The starting design is a nanobody (VHH) of 115 residues, modelled against a bacterial pleckstrin homology domain-containing protein from Bacillaceae. Every structure and binding effect described here comes from computation, and none has been measured.

Target sequence: MKRISSQSYFTVKRRIEWNKQYSVEVQHSLDLFEDKIVTSSQSFFLKDVFDLSYKPFSTGTGILYLHTNQGVFPFQIQSNPQDFIEAFRVLK

Starting design: EVQLVESGGGLVQAGESLRLSCAASGSTDGIGIMGWYRQPPGKQREGVAAITPGGIPIYAESVKGRFAISKANAKNTVYLQMNSLRPEDTAVYYCKVNRLGTPYWGQGTQVTVSS

A model of the two together, with the target as the first chain:
């Protein structure tokens, strides 16, 4: 299965070491295939993803939303998702 | 700041072929995905084919196996080879290019396929 497009996203983990709390950004990808979108934690059949939407905070940053039969899944991004969204729209 | 010029549309009979071209000019650094949409009579615009910066083609199911998308990077030009045309392929075909995340659209070229 050939990966068509990839969109980076991150999550934030809180860690406690030596009585000190700090945050770590962990990088992941959304990977688009002909029949599915694969995230770090799960896969969605493409037929079950109805739409992608993007709420920008600044140039290239914001939240990408997957609108699925299981609800809306938010992904924090730091790169512009328009090529990823366009690839998705052509496949649908 | 990107101008798109589409060409190659026309009237053909079912089973024939057409080749569409879209030349991008102006500020062409940072071009991302390039592709084609179409708007059939009385219907919403729909995706047809796209090609990623890495050269990966993407097709809508309805055209897969009949249409082929390609690009000439040196000319900033994307092509759509449309084979085995059917009356349902009748539409205004639009070129679309993303540059630095901003979409640009062509004016459209009419493709009419008679039975």
């Amino acid at each position: 299965m050939k990966r068509i497009s990839s969109q980076s996203y991150f999550t934030v983990k809180r860690r406690i070491e030596w009585n000190k709390q700090y945050s770590v950004e962990v990088q992941h990808s959304l990977d688009l295939f002909e029949d599915k979108i694969v995230t770090s934690s799960q896969s969605f059949f493409l037929k079950d993803v109805f739409d992608l939407s993007y709420k920008p905070f600044s140039t290239g940053t914001g939240i990408l939303y997957l609108h699925t039969n299981q609800g809306v899944f938010p992904f924090q991004i730091q790169s512009n998702p328009q090529d990823f969204i366009e690839a998705f729209r052509v496949l649908k | 700041e990107v101008q798109l010029v589409e060409s190659g549309g026309g009237l053909v009979q079912a089973g024939e072929s057409l080749r569409l071209s879209c030349a991008a000019s102006g500020s062409t650094d940072g071009i991302g995905i390039m592709g084609w949409y179409r708007q059939p009579p009385g219907k919403q615009r729909e995706g047809v084919a796209a090609i990623t910066p890495g050269g990966i083609p993407i097709y809508a199911e309805s055209v897969k196996g009949r249409f082929a998308i390609s690009k000439a990077n040196a000319k900033n030009t994307v092509y759509l080879q449309m084979n085995s045309l059917r009356p349902e392929d009748t539409a205004v075909y639009y070129c679309k290019v993303n540059r630095l995340g901003t979409p640009y659209w062509g004016q459209g070229t009419q493709v009419t396929v008679s039975s």

Residues are numbered sequentially along each chain, without an antibody numbering scheme. The binder sits mainly against a target helix bearing Q82, D83, E86, A87, R89, V90 and L91. In the binder's CDR1, I33 lies against D83, E86 and A87 and hydrogen-bonds to D83 through its backbone. Framework Y37 hydrogen-bonds to E86. In CDR3, N98 hydrogen-bonds to D83, while K96 forms a salt bridge with E86 close to the like charge of the target's R89.

The binder's CDR2 covers greasier ground. Its I58 rests on a patch made of the target's strand residue I4 and helical A87, V90 and L91, and its I56 touches K2 and I4. Framework K64 pairs with E34 in a target loop. Each design below makes substitutions in the binder and is compared with the current lead, initially this starting design.

The first design combines G32->K + I58->V + G101->S. In the lead, G32 in CDR1 grazes the target's D83, I58 covers the hydrophobic patch, and G101 in CDR3 skims the target's N80 and Q82. The variant shows reduced predicted binding, and no reliable pose emerges. Valine offers the patch less surface, and the other substitutions add side chains where there were none, but their effects cannot be separated.

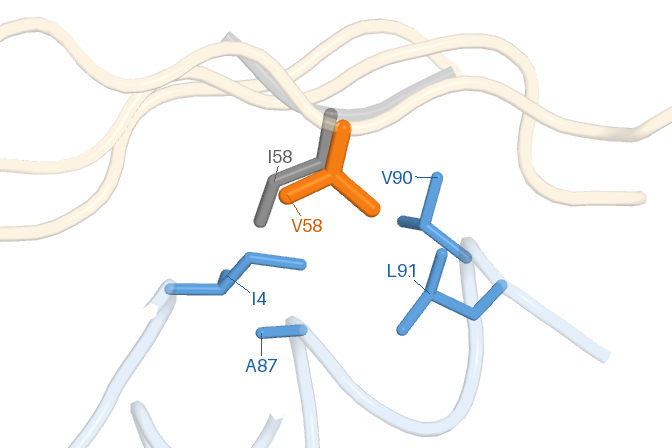
The I58->V site with target residues I4, A87, V90 and L91; close-ups show the old side chain in gray, the new one in orange and the target in blue. Throughout, dashed lines are the polar contacts of just the one model drawn; the text counts only contacts that most of the models share.

Let's talk about I58->L, which replaces the isoleucine lying on the target's I4, A87, V90 and L91. It hurts predicted binding badly, leaving the binder without a convincing placement. Leucine is the same size and similarly greasy but branches farther from the backbone, so shape probably matters here as well as hydrophobicity.

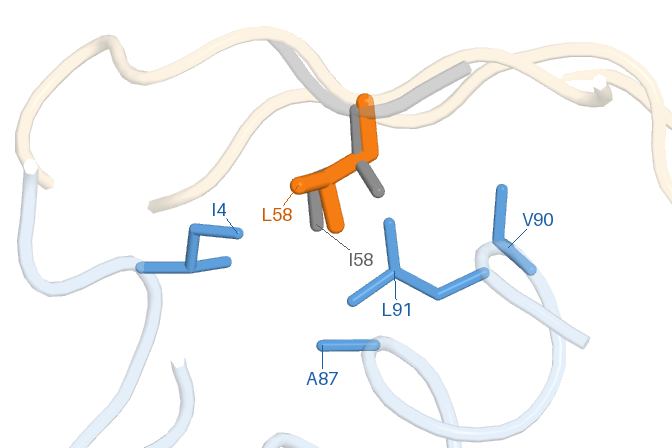
I58->L beside target residues I4, A87, V90 and L91.

Here the binder carries G32->R, at the glycine that only brushes the target's D83. It underperforms the current lead in predicted binding. The arginine does lie against D83 and form a salt bridge, but the hydrogen bonds to D83 from the binder's I33 backbone and N98 both disappear. The new charge pair seems to cost more than it brings.

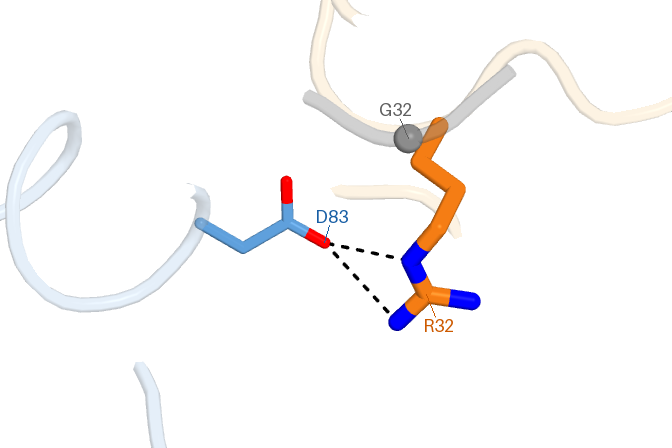
G32->R with the target's D83.

Next is T52->E, at a CDR2 threonine in faint contact with the target's I4. Predicted binding worsens sharply, and the complex has no dependable pose. A carboxylate may be hard to accommodate beside a hydrophobic residue, or the loop may need threonine's particular shape and hydroxyl.

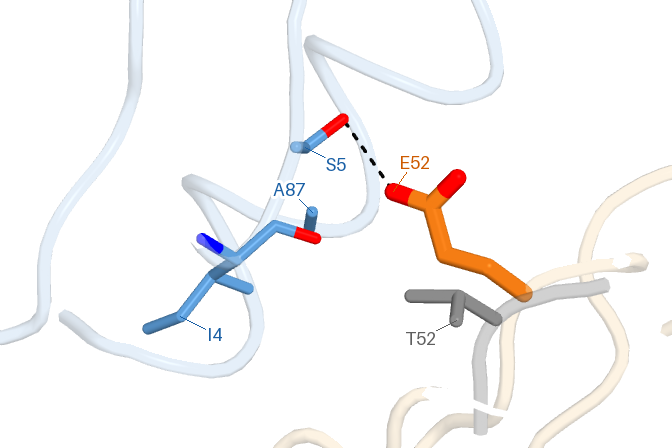
T52->E near target residues I4, S5 and A87.

The binder is now altered by G54->D, at a CDR2 position with no lasting target contact. Its modelled grip tightens, and this design becomes the current lead. The aspartate makes no lasting contact either, so the contacts do not explain the gain. An effect on loop shape or overall charge is possible.

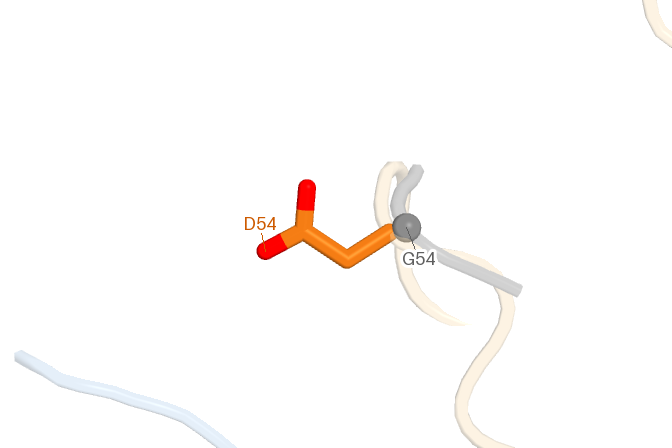
G54->D, with no target residue close enough to be drawn.

N98->K replaces the CDR3 asparagine that hydrogen-bonds to the target's D83. This variant shows greatly reduced predicted binding and cannot be placed with confidence. Lysine looks like a natural partner for the target's D83 and E86, but the binder's K96 already pairs with E86, and another long cation may crowd the site.

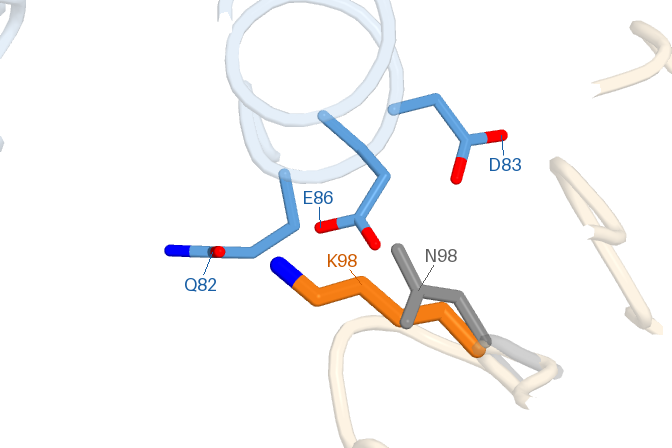
N98->K overlaid on the lead's pose, with target residues Q82, D83 and E86.

Consider N98->L, at the same hydrogen-bonding partner of the target's D83. It helps predicted binding and joins G54->D in the current lead. Leucine gives up the hydrogen bond and settles against the target's Q82 and E86, while the binder's A50 gains contact with V90. Polar side chains have nonpolar stems, and covering these may be worth more than the lost bond.

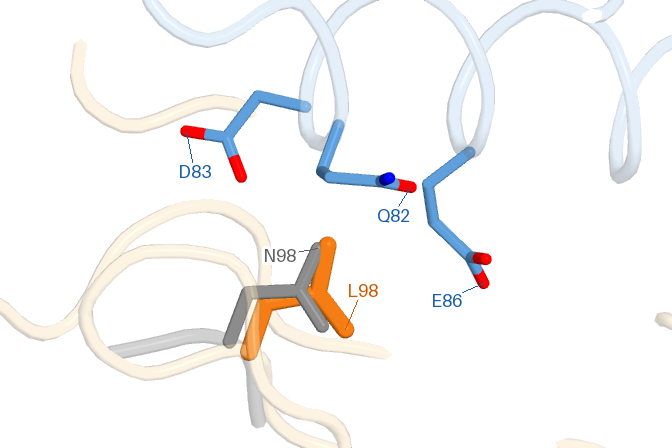
N98->L with target residues Q82, D83 and E86.

With G32->H, an imidazole ring goes onto the glycine at the edge of the target's D83. This design falls far short of the current lead in predicted binding, and no credible pose is found. As with arginine, the loop may lack room for a side chain here.

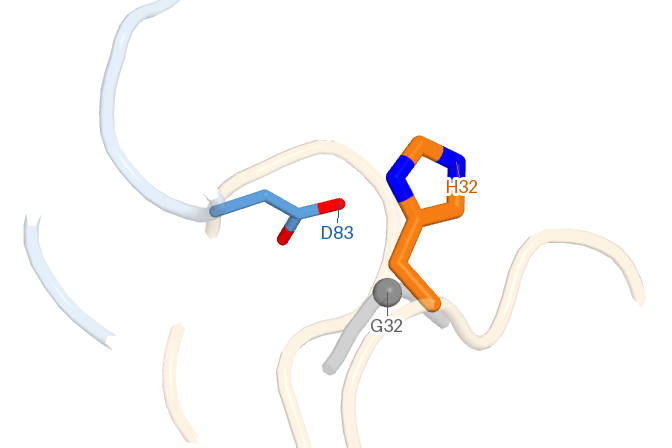
G32->H beside the target's D83.

G101->S is now examined alone, at the glycine that skims the target's N80 and Q82. Predicted binding worsens. Yet the serine hydrogen-bonds to N80 and touches both residues, and the binder's L98 gains contact with D83. These additions do not account for the loss, which may reflect CDR3's need for a flexible glycine.

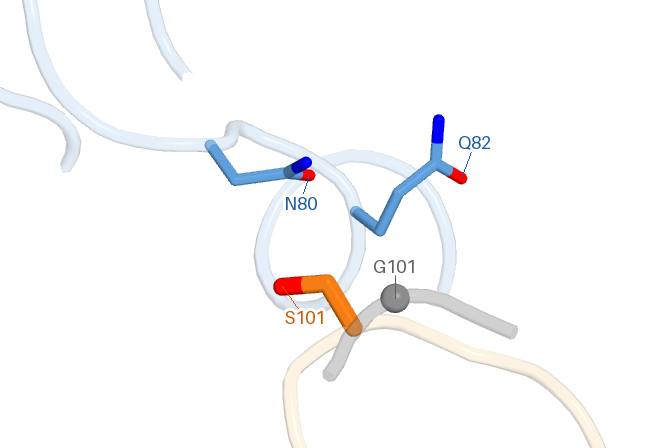
G101->S with target residues N80 and Q82.

The lead is altered by I58->F, at the isoleucine covering the target's hydrophobic patch. Its predicted grip loosens considerably. Phenylalanine still reaches I4, A87, V90 and L91, but the backbone hydrogen bond from the binder's I33 to the target's D83 is lost. In these surroundings, the larger ring may shift the binder along the helix.

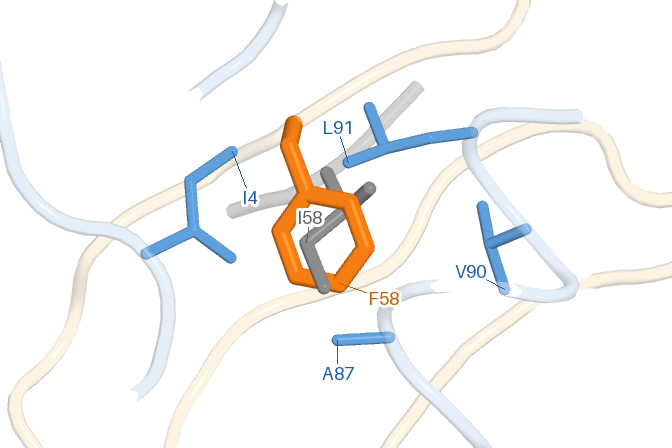
I58->F against target residues I4, A87, V90 and L91.

I33->Y replaces the CDR1 residue that lies on the target's D83, E86 and A87 and bonds to D83 through its backbone. The variant shows much weaker predicted binding, with no trustworthy pose. Tyrosine could in principle keep a backbone bond, so the likelier problem is its bulk against the helix.

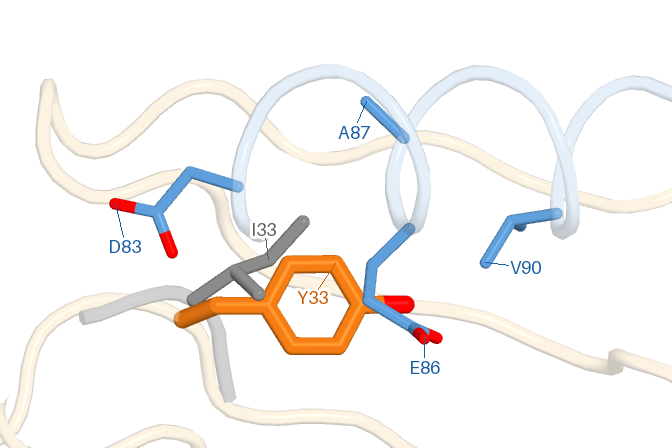
I33->Y with target residues D83, E86, A87 and V90.

Let's turn to G32->Y, again at the glycine grazing the target's D83. It severely hurts predicted binding, and the binder finds no settled position. A large aromatic ring would be hard to fit if this part of CDR1 is as constrained as it appears.

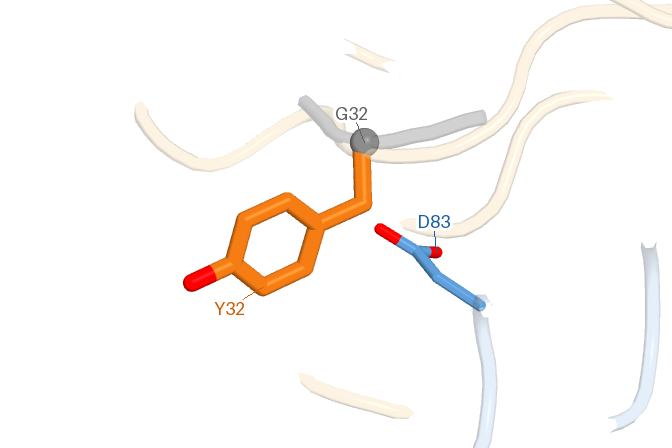
G32->Y superimposed on the lead's pose, next to the target's D83.

Here the binder carries A50->W + T52->E + L98->R. In the lead, A50 in CDR2 touches the target's V90, T52 brushes I4, and L98 rests on Q82 and E86. The design underperforms the current lead by a wide predicted margin and has no reliable pose. T52->E was already damaging alone, arginine resembles the unfavorable lysine at position 98, and tryptophan may overfill the alanine's space. Any of them could contribute.

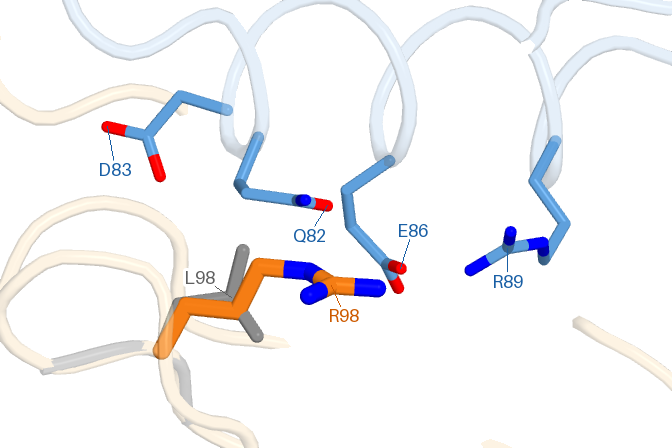
L98->R laid onto the lead's pose, with target residues Q82, D83, E86 and R89.

The next substitution is T52->V, at the threonine that lightly touches the target's I4. Predicted binding worsens greatly. Valine keeps the same faint contact and the binder's L98 gains one with D83, so the contacts offer little explanation. Since both glutamate and the similarly shaped valine fare poorly, threonine's hydroxyl may help organize CDR2.

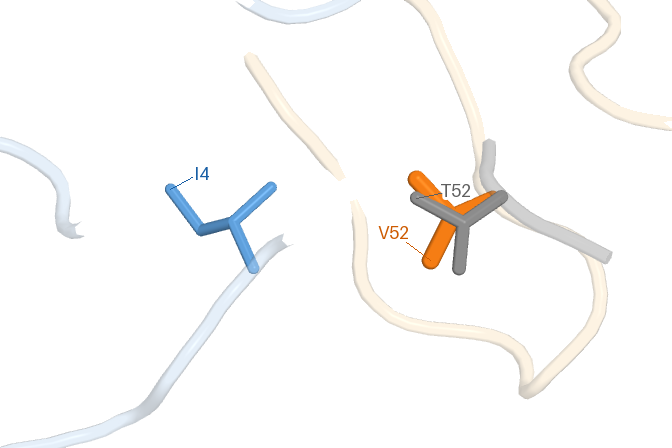
T52->V beside the target's I4.

The binder is altered by G32->N, placing a small polar side chain on the glycine near the target's D83. Its modelled grip loosens drastically, and no convincing pose remains. Charged, aromatic and small polar replacements have all lost ground here, suggesting that the loop needs glycine's size or backbone freedom.

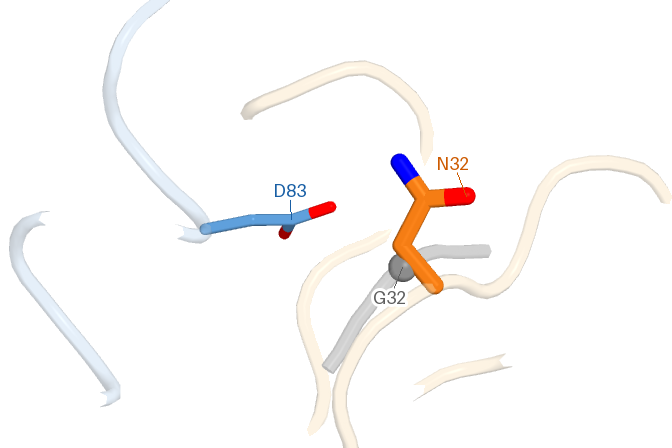
G32->N with the target's D83.

G101->Y puts a ring on the glycine bordering the target's N80 and Q82. The variant shows reduced predicted binding, even though tyrosine lies against N80, Q82 and D83. Like serine, it adds contact without benefit, which again points to a backbone preference for glycine.

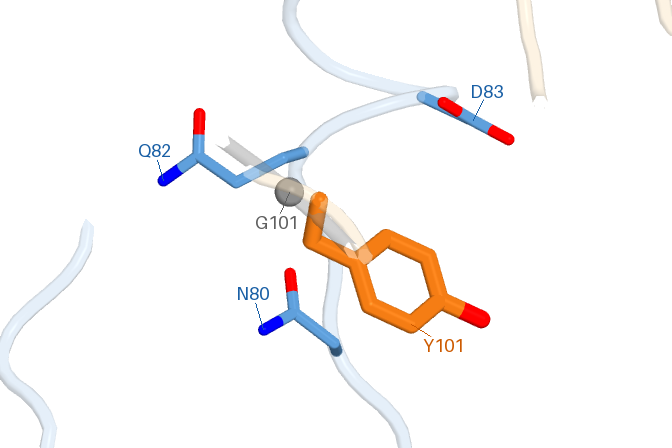
G101->Y with target residues N80, Q82 and D83.

Consider P53->K + I58->F + Y59->E, all in CDR2. In the lead, P53 grazes the target's D83, I58 covers the hydrophobic patch, and Y59 brushes L91. The combination helps predicted binding and becomes the current lead, retaining G54->D and N98->L.

The new K53 has no persistent target contact, E59 still only brushes L91, and F58 covers I4, A87, V90 and L91. The binder's Y37 gains contact with V90, and its T52 now rests on I4 as I56 leaves it. The I33 backbone bond to the target's D83 survives this time. Because I58->F alone was strongly unfavorable, one or both companion substitutions may let the loop seat the ring differently, but none can be credited individually.

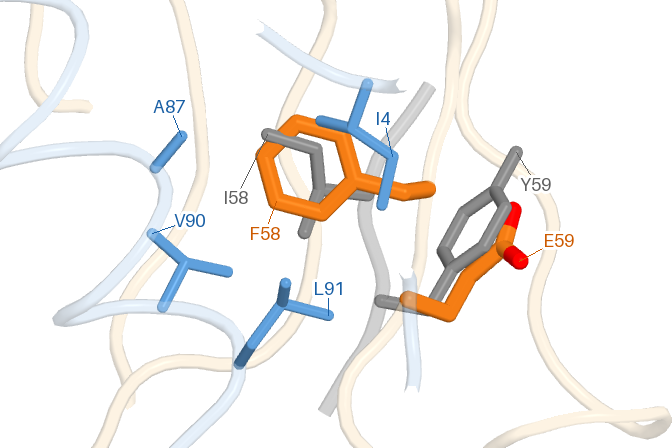
I58->F + Y59->E with target residues I4, A87, V90 and L91.

Here the binder carries G55->D, at a CDR2 glycine without sustained target contact. It roughly matches the current lead in predicted binding and is not carried forward. The aspartate also stays clear of the target, consistent with a position that tolerates the added charge.

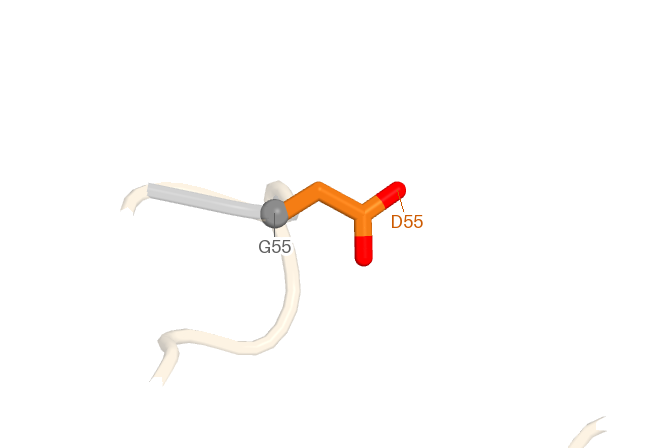
G55->D, with no target residue near enough to be shown.

The best design overall carries P53->K + G54->D + I58->F + Y59->E + N98->L. It is predicted to bind far better than the starting design, and its interface is modelled with confidence.

Final design: EVQLVESGGGLVQAGESLRLSCAASGSTDGIGIMGWYRQPPGKQREGVAAITKDGIPFEAESVKGRFAISKANAKNTVYLQMNSLRPEDTAVYYCKVLRLGTPYWGQGTQVTVSS

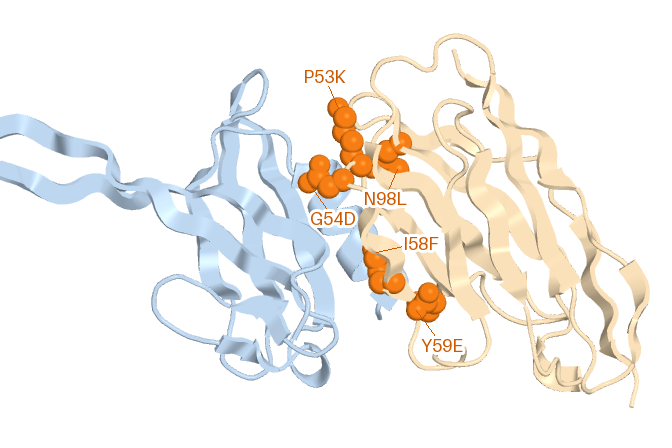
The whole final complex, with the target in pale blue, the binder in pale orange and the side chains that differ from the start as orange spheres.

The predictions favor a binder that holds the acidic part of the target helix while covering the neighboring hydrophobic patch. Along the helix, the binder's I33 supplies a compact nonpolar side chain and a backbone bond to D83, Y37 and K96 give E86 a hydrogen bond and a salt bridge, and position 98 does best with leucine against Q82 and E86. On the patch of I4, A87, V90 and L91, position 58 needs a well-fitted hydrophobe: isoleucine, or phenylalanine in the altered CDR2 with K53 and E59. The binder's A50 and T52 flank that patch, and D54 is favored without touching the target. At the edges, the binder's I56 and P57 backbone engage the target's K2, and K64 pairs with E34.

The predictions argue against replacing the binder's G32, G101 or T52, enlarging I33 to tyrosine, or placing a long positive side chain at position 98 simply because the target is acidic there. Above all, they favor keeping the existing fit, including the backbone bond to the target's D83, over adding contacts that disturb it.